The target is a DUF86 domain-containing protein from the Asgard group.

Target sequence: MIDQQRLARYKAKMQYIINNLDTAEPLTENPNDIEERALYYCLLTAIESTMDLMAMVIKDKGAIPKGDKTNIEFLKSEGLISSDLAEHLKKCNGLRNVLVHQYNGIDKEIVIESYSDVRETLNEVVNIIGGIIDES

Starting nanobody, numbered sequentially along the chain: ELQLVESGGGLVQAGGSLTVSCAASGDISSMLYLGWSRQAPGKERELVAEIFINGETNYADTVKGRFTISRDNAKNTLYLQMNSLKPEDTAMYYCAALRPVPGGRKEYHWGQGTQVTVSG

This is the structural model for those sequences.
Amino acid sequence: MIDQQRLARYKAKMQYIINNLDTAEPLTENPNDIEERALYYCLLTAIESTMDLMAMVIKDKGAIPKGDKTNIEFLKSEGLISSDLAEHLKKCNGLRNVLVHQYNGIDKEIVIESYSDVRETLNEVVNIIGGIIDES
Amino acid sequence: ELQLVESGGGLVQAGGSLTVSCAASGDISSMLYLGWSRQAPGKERELVAEIFINGETNYADTVKGRFTISRDNAKNTLYLQMNSLKPEDTAMYYCAALRPVPGGRKEYHWGQGTQVTVSG
């Protein structure tokens, strides 16, 4: 049973993910240098928050959360996410690692082209976890 | 209307330190992005340091370990502490802000700049 404080933390993090994705959307439209950096920040933040959300679910199911890739595999093995979603999450995690080093000449067109897939992937995770916490 | 005014520039010897400030006429705590850029004569403007709404910072490789960005939300002021200054740090330093506009228009604010000259 997830208590009200824990539930509030879930819902806040879910909203934070959605808000960052919404803020990122207009920044994909022919961004200047500042808009590029803000876009990277929003995507990095949304992806990191989603990985945190998955770690929270793993802990609440009585397991020990680990690194992001291992956590994705755990949720897949438990049948909580599909193989397709797990693969898309691994791609998001890969993008997050590239974004951490944005000062090294990241290709903004690759990031812009990735936005729709990232949005769809993270929204799907939020929906799945929303269903999980509502059943508890 | 938000106004950004830089100050604190001047002439400093190589190896010296200087702090430049960016005073905002309004609330900076809601800005998605605050940053310092610089432009030397005949060169493109380049990022120096930036700070995001959640407090995370990034620095250009050329200044990392020597410069520190910070903000004081109560005073609506952005700072850049510059240590171990080099002649190549000579430039006009500009502050900038980007307001988050969910589902809408992107808004930018730029200062007029403050000159930093490093001699020797």
């Amino acid at each position: 049973m997830i208590d009200q404080q824990r539930l509030a933390r879930y819902k806040a993090k879910m909203q934070y993910i959605i808000n960052n994705l919404d803020t990122a959307e207009p920044l994909t439209e022919n961004p200047n240098d500042i808009e590029e950096r803000a876009l990277y920040y929003c995507l990095l933040t949304a992806i990191e928050s989603t990985m945190d959300l998955m770690a929270m679910v793993i802990k609440d199911k009585g397991a020990i959360p680990k690194g992001d890739k291992t956590n994705i595999e755990f949720l897949k093995s438990e049948g909580l996410i599909s193989s397709d979603l797990a693969e898309h999450l691994k791609k998001c995690n890969g993008l997050r690692n590239v974004l951490v080093h944005q000062y090294n000449g990241i290709d903004k067109e690759i990031v812009i082209e990735s936005y729709s897939d990232v949005r769809e992937t993270l929204n799907e995770v939020v929906n799945i976890i929303g269903g999980i916490i509502d059943e508890s | 209307e938000l106004q950004l005014v830089e100050s604190g520039g001047g002439l400093v010897q190589a190896g010296g330190s200087l702090t430049v400030s960016c005073a905002a006429s309004g609330d900076i705590s809601s800005m998605l992005y605050l940053g310092w850029s610089r432009q030397a004569p005949g060169k493109e403007r380049e990022l120096v340091a930036e700070i995001f709404i959640n407090g995370e910072t990034n620095y250009a490789d050329t200044v990392k370990g020597r410069f520190t960005i910070s903000r004081d939300n109560a005073k609506n002021t952005l700072y850049l502490q510059m240590n171990s200054l080099k002649p190549e740090d000579t430039a006009m330093y500009y502050c900038a802000a980007l307001r988050p506009v969910p589902g809408g228009r992107k808004e930018y604010h730029w200062g007029q700049g403050t000159q930093v000259t490093v001699s020797g």

All structures and outcomes described here are predictions from a structural model, plausible but not checked by experiment.

The first variant carries L32T. In the starting design, which serves as the parent, Leu32 of CDR1 rests against Ala38, Tyr41 and Cys42 on a target helix. The edit is predicted to destabilize the complex severely. No reliable binding pose emerges, probably because threonine is too short and polar to cover this largely nonpolar patch.

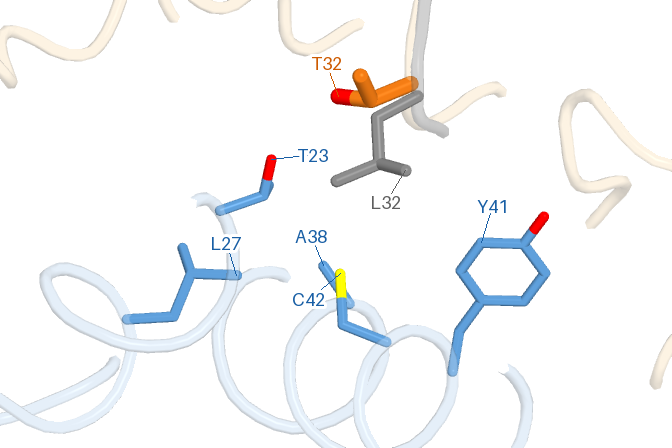
L32T is overlaid on the parent's pose, with the old side chain in gray, the new one in orange and target residues, including Ala38, Tyr41 and Cys42, in blue. In every panel, a dashed line is a polar contact in that particular model; the text goes by what most predictions agree on, which may be fewer bonds.

F52M replaces a CDR2 ring that lies against the target's Arg37 and Tyr41. This variant is predicted to bind far worse, and its position on the target is uncertain. Methionine is hydrophobic too, so what it lacks may be the flat, rigid face of phenylalanine.

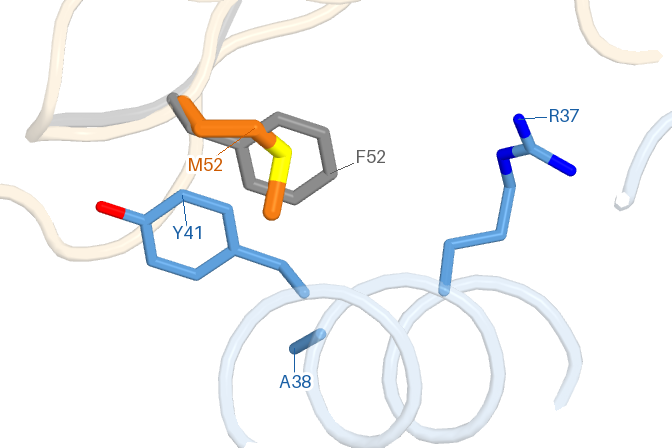
F52M is overlaid on the parent's pose beside target Arg37, Ala38 and Tyr41.

G104L adds a side chain to CDR3, where Gly104 only grazes the target's Pro26. Predicted binding is about the same, and the parent is kept. The leucine finds no lasting partner, which suggests that this position lies at the rim of the interface.

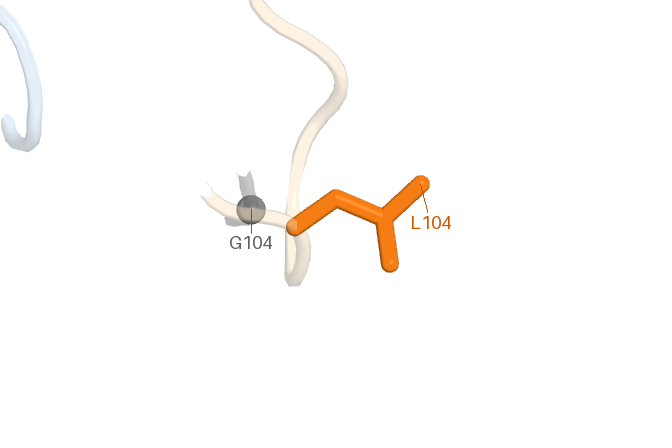
G104L is shown with no target residue near enough to draw.

In I53R, arginine replaces a CDR2 isoleucine that leans on the target's Tyr41. A large destabilization is predicted, with no dependable pose. A long, charged side chain is probably a poor substitute for a compact hydrocarbon beside that ring.

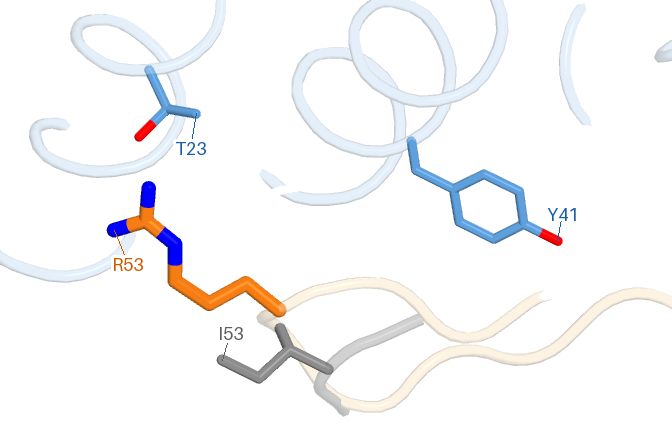
I53R is shown with target Thr23 and Tyr41.

Y108L alters CDR3, where Tyr108 contacts Asn32 in a target loop. The variant is predicted to bind much worse than the parent and cannot be placed with confidence. Leucine may fit this surface poorly, though there are no trustworthy contacts to show how.

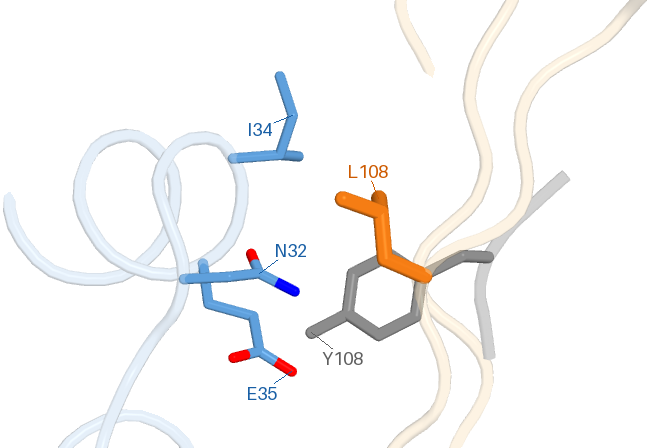
Y108L is shown with target Asn32, Ile34 and Glu35.

F52V puts a small, branched side chain in place of the CDR2 ring that meets target Arg37 and Tyr41. The edit is predicted to destabilize the complex greatly. As with methionine, no convincing pose results, consistent with a need for a broad aromatic surface here.

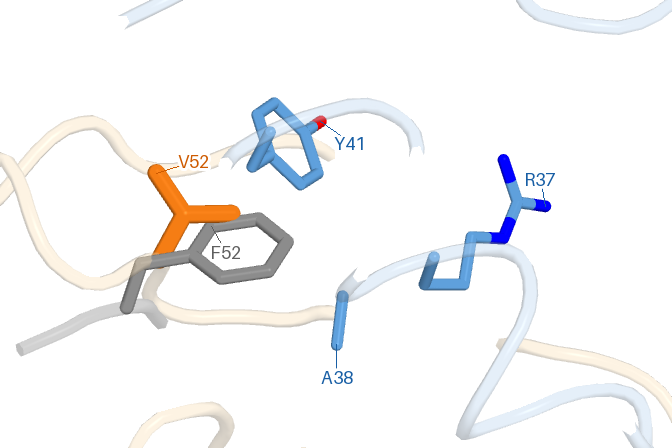
F52V is shown with target Arg37, Ala38 and Tyr41.

G104F places a ring at the CDR3 glycine that skims target Pro26. The predicted stability of the complex hardly moves, so the edit is not carried forward. Phenylalanine also only brushes Pro26, while the binder's Leu98 loses contact with target Ile34. Extra bulk here seems to add little useful surface.

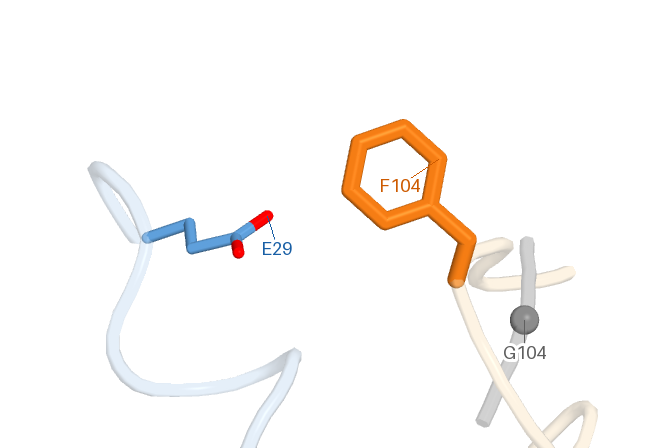
G104F is shown with target Glu29.

E50Q removes the charge from Glu50 of CDR2, which forms a salt bridge with the target's Arg37. Binding is predicted to be far worse, and the pose becomes unreliable. Glutamine has nearly the same shape as glutamate, so the likely cause is the loss of the ion pair with nothing gained in exchange.

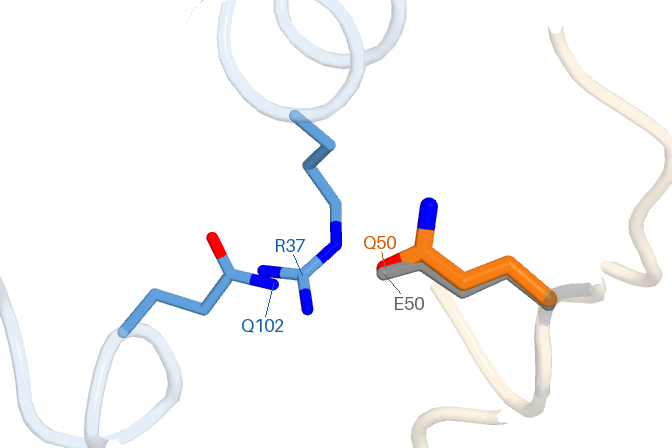
E50Q is overlaid on the parent's pose beside target Arg37 and Gln102.

Y33I exchanges the CDR1 tyrosine that sits against target Ile34 for an aliphatic residue. The variant is predicted to bind worse. It has no well-defined pose, but isoleucine plausibly fails to reach across Ile34 as the ring does.

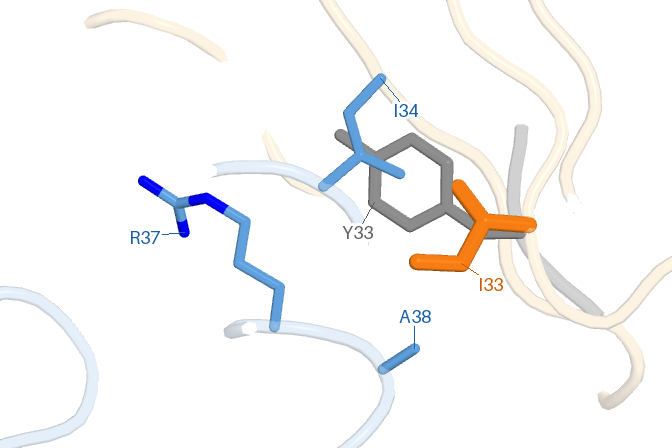
Y33I is shown with target Ile34, Arg37 and Ala38.

E56R reverses a charge in CDR2, where Glu56 lies close to the target's Glu48. The edit is predicted to stabilize the complex greatly, and this variant becomes the parent. Arg56 forms a salt bridge with Glu48 and also lies against target Leu44. The gain probably comes from turning repulsion into attraction, with the long arginine side chain adding some nonpolar contact.

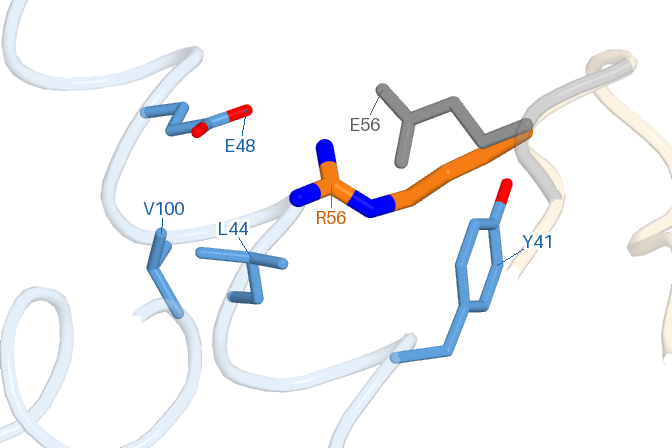
E56R is shown with target Tyr41, Leu44, Glu48 and Val100.

Y108I is made on the E56R parent, in which Tyr108 touches both Asn32 and Ile34 of the target. The variant is predicted to bind better, making E56R+Y108I the parent. Ile108 contacts target Glu35, and interactions appear elsewhere: framework Arg45 pairs with target Asp33, while in CDR2 Asn58 meets target Tyr103 and the Tyr59 backbone hydrogen-bonds to target Asn104. The β-branched side chain may let the nanobody settle differently against the target. Smaller size alone is an unlikely explanation, given how leucine fares here, although the two edits are made on different parents and so do not isolate the effect of shape.

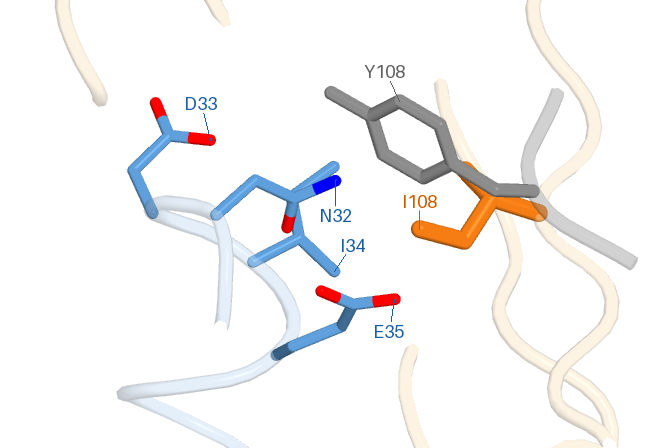
Y108I is shown with target Asn32, Asp33, Ile34 and Glu35.

K106P changes a CDR3 lysine that hydrogen-bonds to the backbone of target Pro26, lies along target Leu27 and Glu35, and forms a salt bridge with the latter. The complex is predicted to be more stable, and the parent is now E56R+Y108I+K106P. Pro106 keeps only the Leu27 contact, and the binder's Leu98 and Ile108 no longer touch Glu35. However, neighboring Arg105 of the binder now rests on target Pro26 and hydrogen-bonds to the target backbone at Pro26 and Glu29. Proline restricts backbone motion, so it may hold CDR3 in a shape that presents this arginine well.

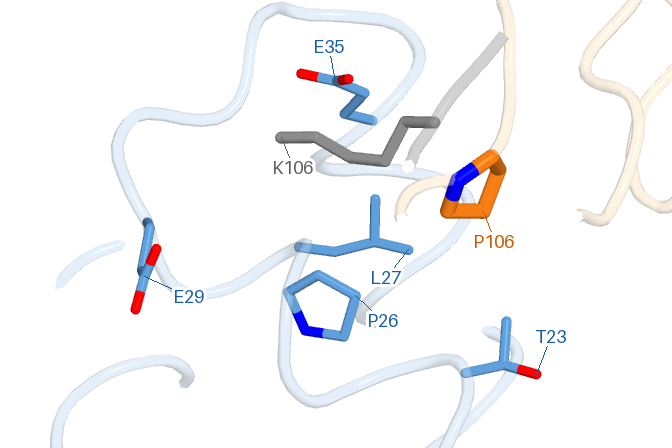
K106P is shown with target Pro26, Leu27, Glu29 and Glu35.

E50W puts a large ring in place of the CDR2 glutamate that both touches target Arg37 and pairs with its charge. Predicted binding is essentially unchanged, and the parent stays. Trp50 lies against target Arg37 and Tyr103, but the salt bridge is gone. The binder also loses the contacts of Phe52 with target Ala38 and of Arg56 with target Leu44, along with the hydrogen bond from Asn54 to target Tyr41. Unlike glutamine, tryptophan may repay the lost charge with added surface, though this parent may also be more tolerant than the starting design.

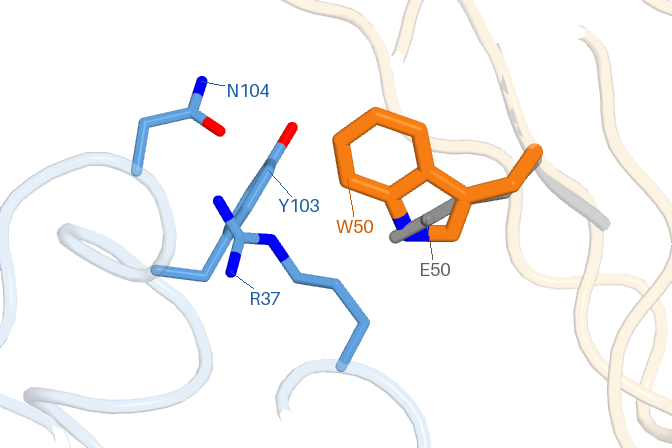
E50W is shown with target Arg37, Tyr103 and Asn104.

I53V trims one carbon from the CDR2 isoleucine beside target Tyr41. The edit is predicted to be roughly neutral and is not retained. Valine preserves the contact, which, taken with the arginine result, suggests that a compact nonpolar side chain is sufficient here.

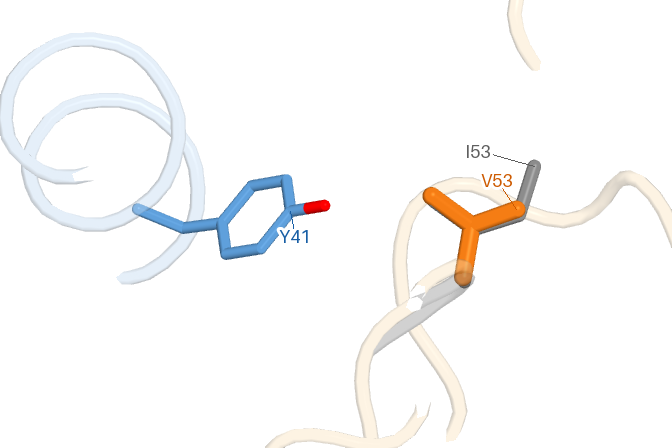
I53V is shown with target Tyr41.

Y33W enlarges the CDR1 ring that contacts target Ile34. This edit is predicted to destabilize the complex. Trp33 still reaches Ile34, but the binder's Leu47 parts from target Asp33 and its Phe52 from target Ala38. The larger ring may disturb the surrounding fit, with tyrosine providing a better size than either isoleucine or tryptophan.

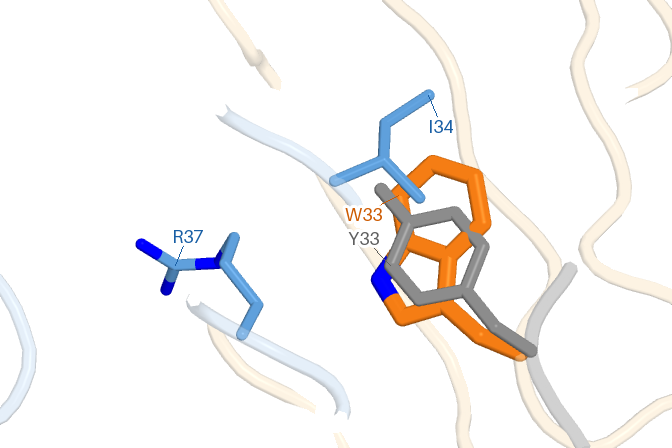
Y33W is shown with target Ile34 and Arg37.

F52I replaces the CDR2 phenylalanine, which in this parent spans target Arg37, Ala38 and Tyr41. The variant is predicted to bind far worse. Ile52 retains only Tyr41, the binder's Leu32 loses target Tyr41 and Cys42, and its Asn54 loses the hydrogen bond to Tyr41. New contacts from Leu32 to target Thr23 and from binder Glu50 to target Tyr103 apparently do not compensate. Together with methionine and valine, this points to the ring as a support for the neighboring contacts as well as its own.

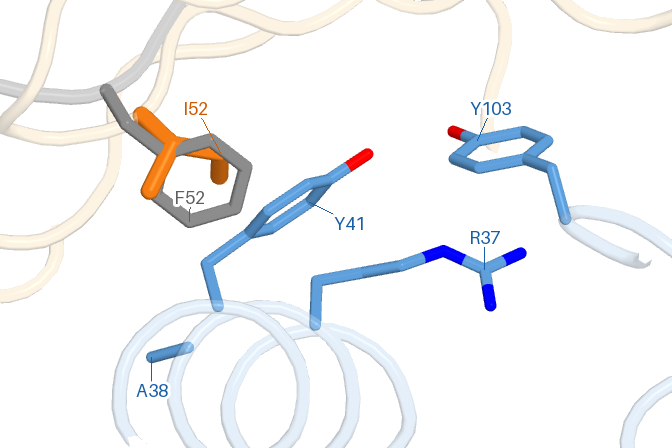
F52I is shown with target Arg37, Ala38, Tyr41 and Tyr103.

The best design overall is E56R+Y108I+K106P, which has a confidently modelled interface and is predicted to bind far better than the starting nanobody.

Final sequence: ELQLVESGGGLVQAGGSLTVSCAASGDISSMLYLGWSRQAPGKERELVAEIFINGRTNYADTVKGRFTISRDNAKNTLYLQMNSLKPEDTAMYYCAALRPVPGGRPEIHWGQGTQVTVSG

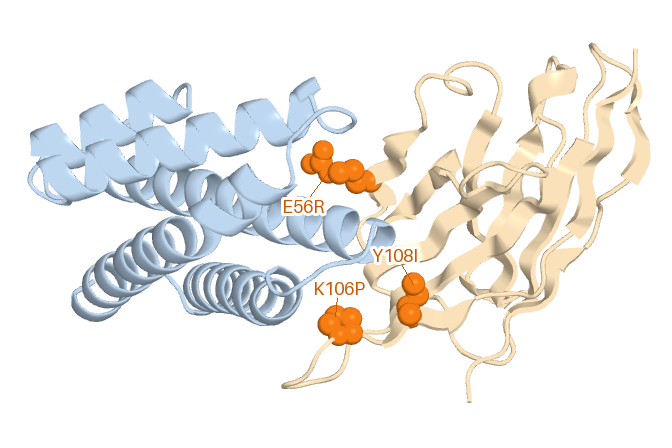
The whole final complex is shown with the target in pale blue, the binder in pale orange and the side chains changed by E56R+Y108I+K106P as orange spheres.

For this target, the predictions favor a binder that covers the helical surface from Ile34 to Cys42 with closely fitted nonpolar and aromatic side chains. On the binder, that means phenylalanine at 52, leucine at 32 and isoleucine or valine at 53 around target Tyr41, with tyrosine at 33 against target Ile34. Around this core, they favor arginine at binder position 56 opposite target Glu48, and glutamate at 50 opposite target Arg37, with tryptophan a comparable option in the improved design. In CDR3 they favor proline at 106 and, alongside Arg56, isoleucine at 108, whereas bulk at 104 brings no benefit.

The predictions argue against an acidic residue facing target Glu48 and, on the binder, against a nonaromatic residue at 52, threonine at 32, arginine at 53 and either isoleucine or tryptophan at 33. Glutamine at 50 and leucine at 108 are also disfavored, at least in the starting design.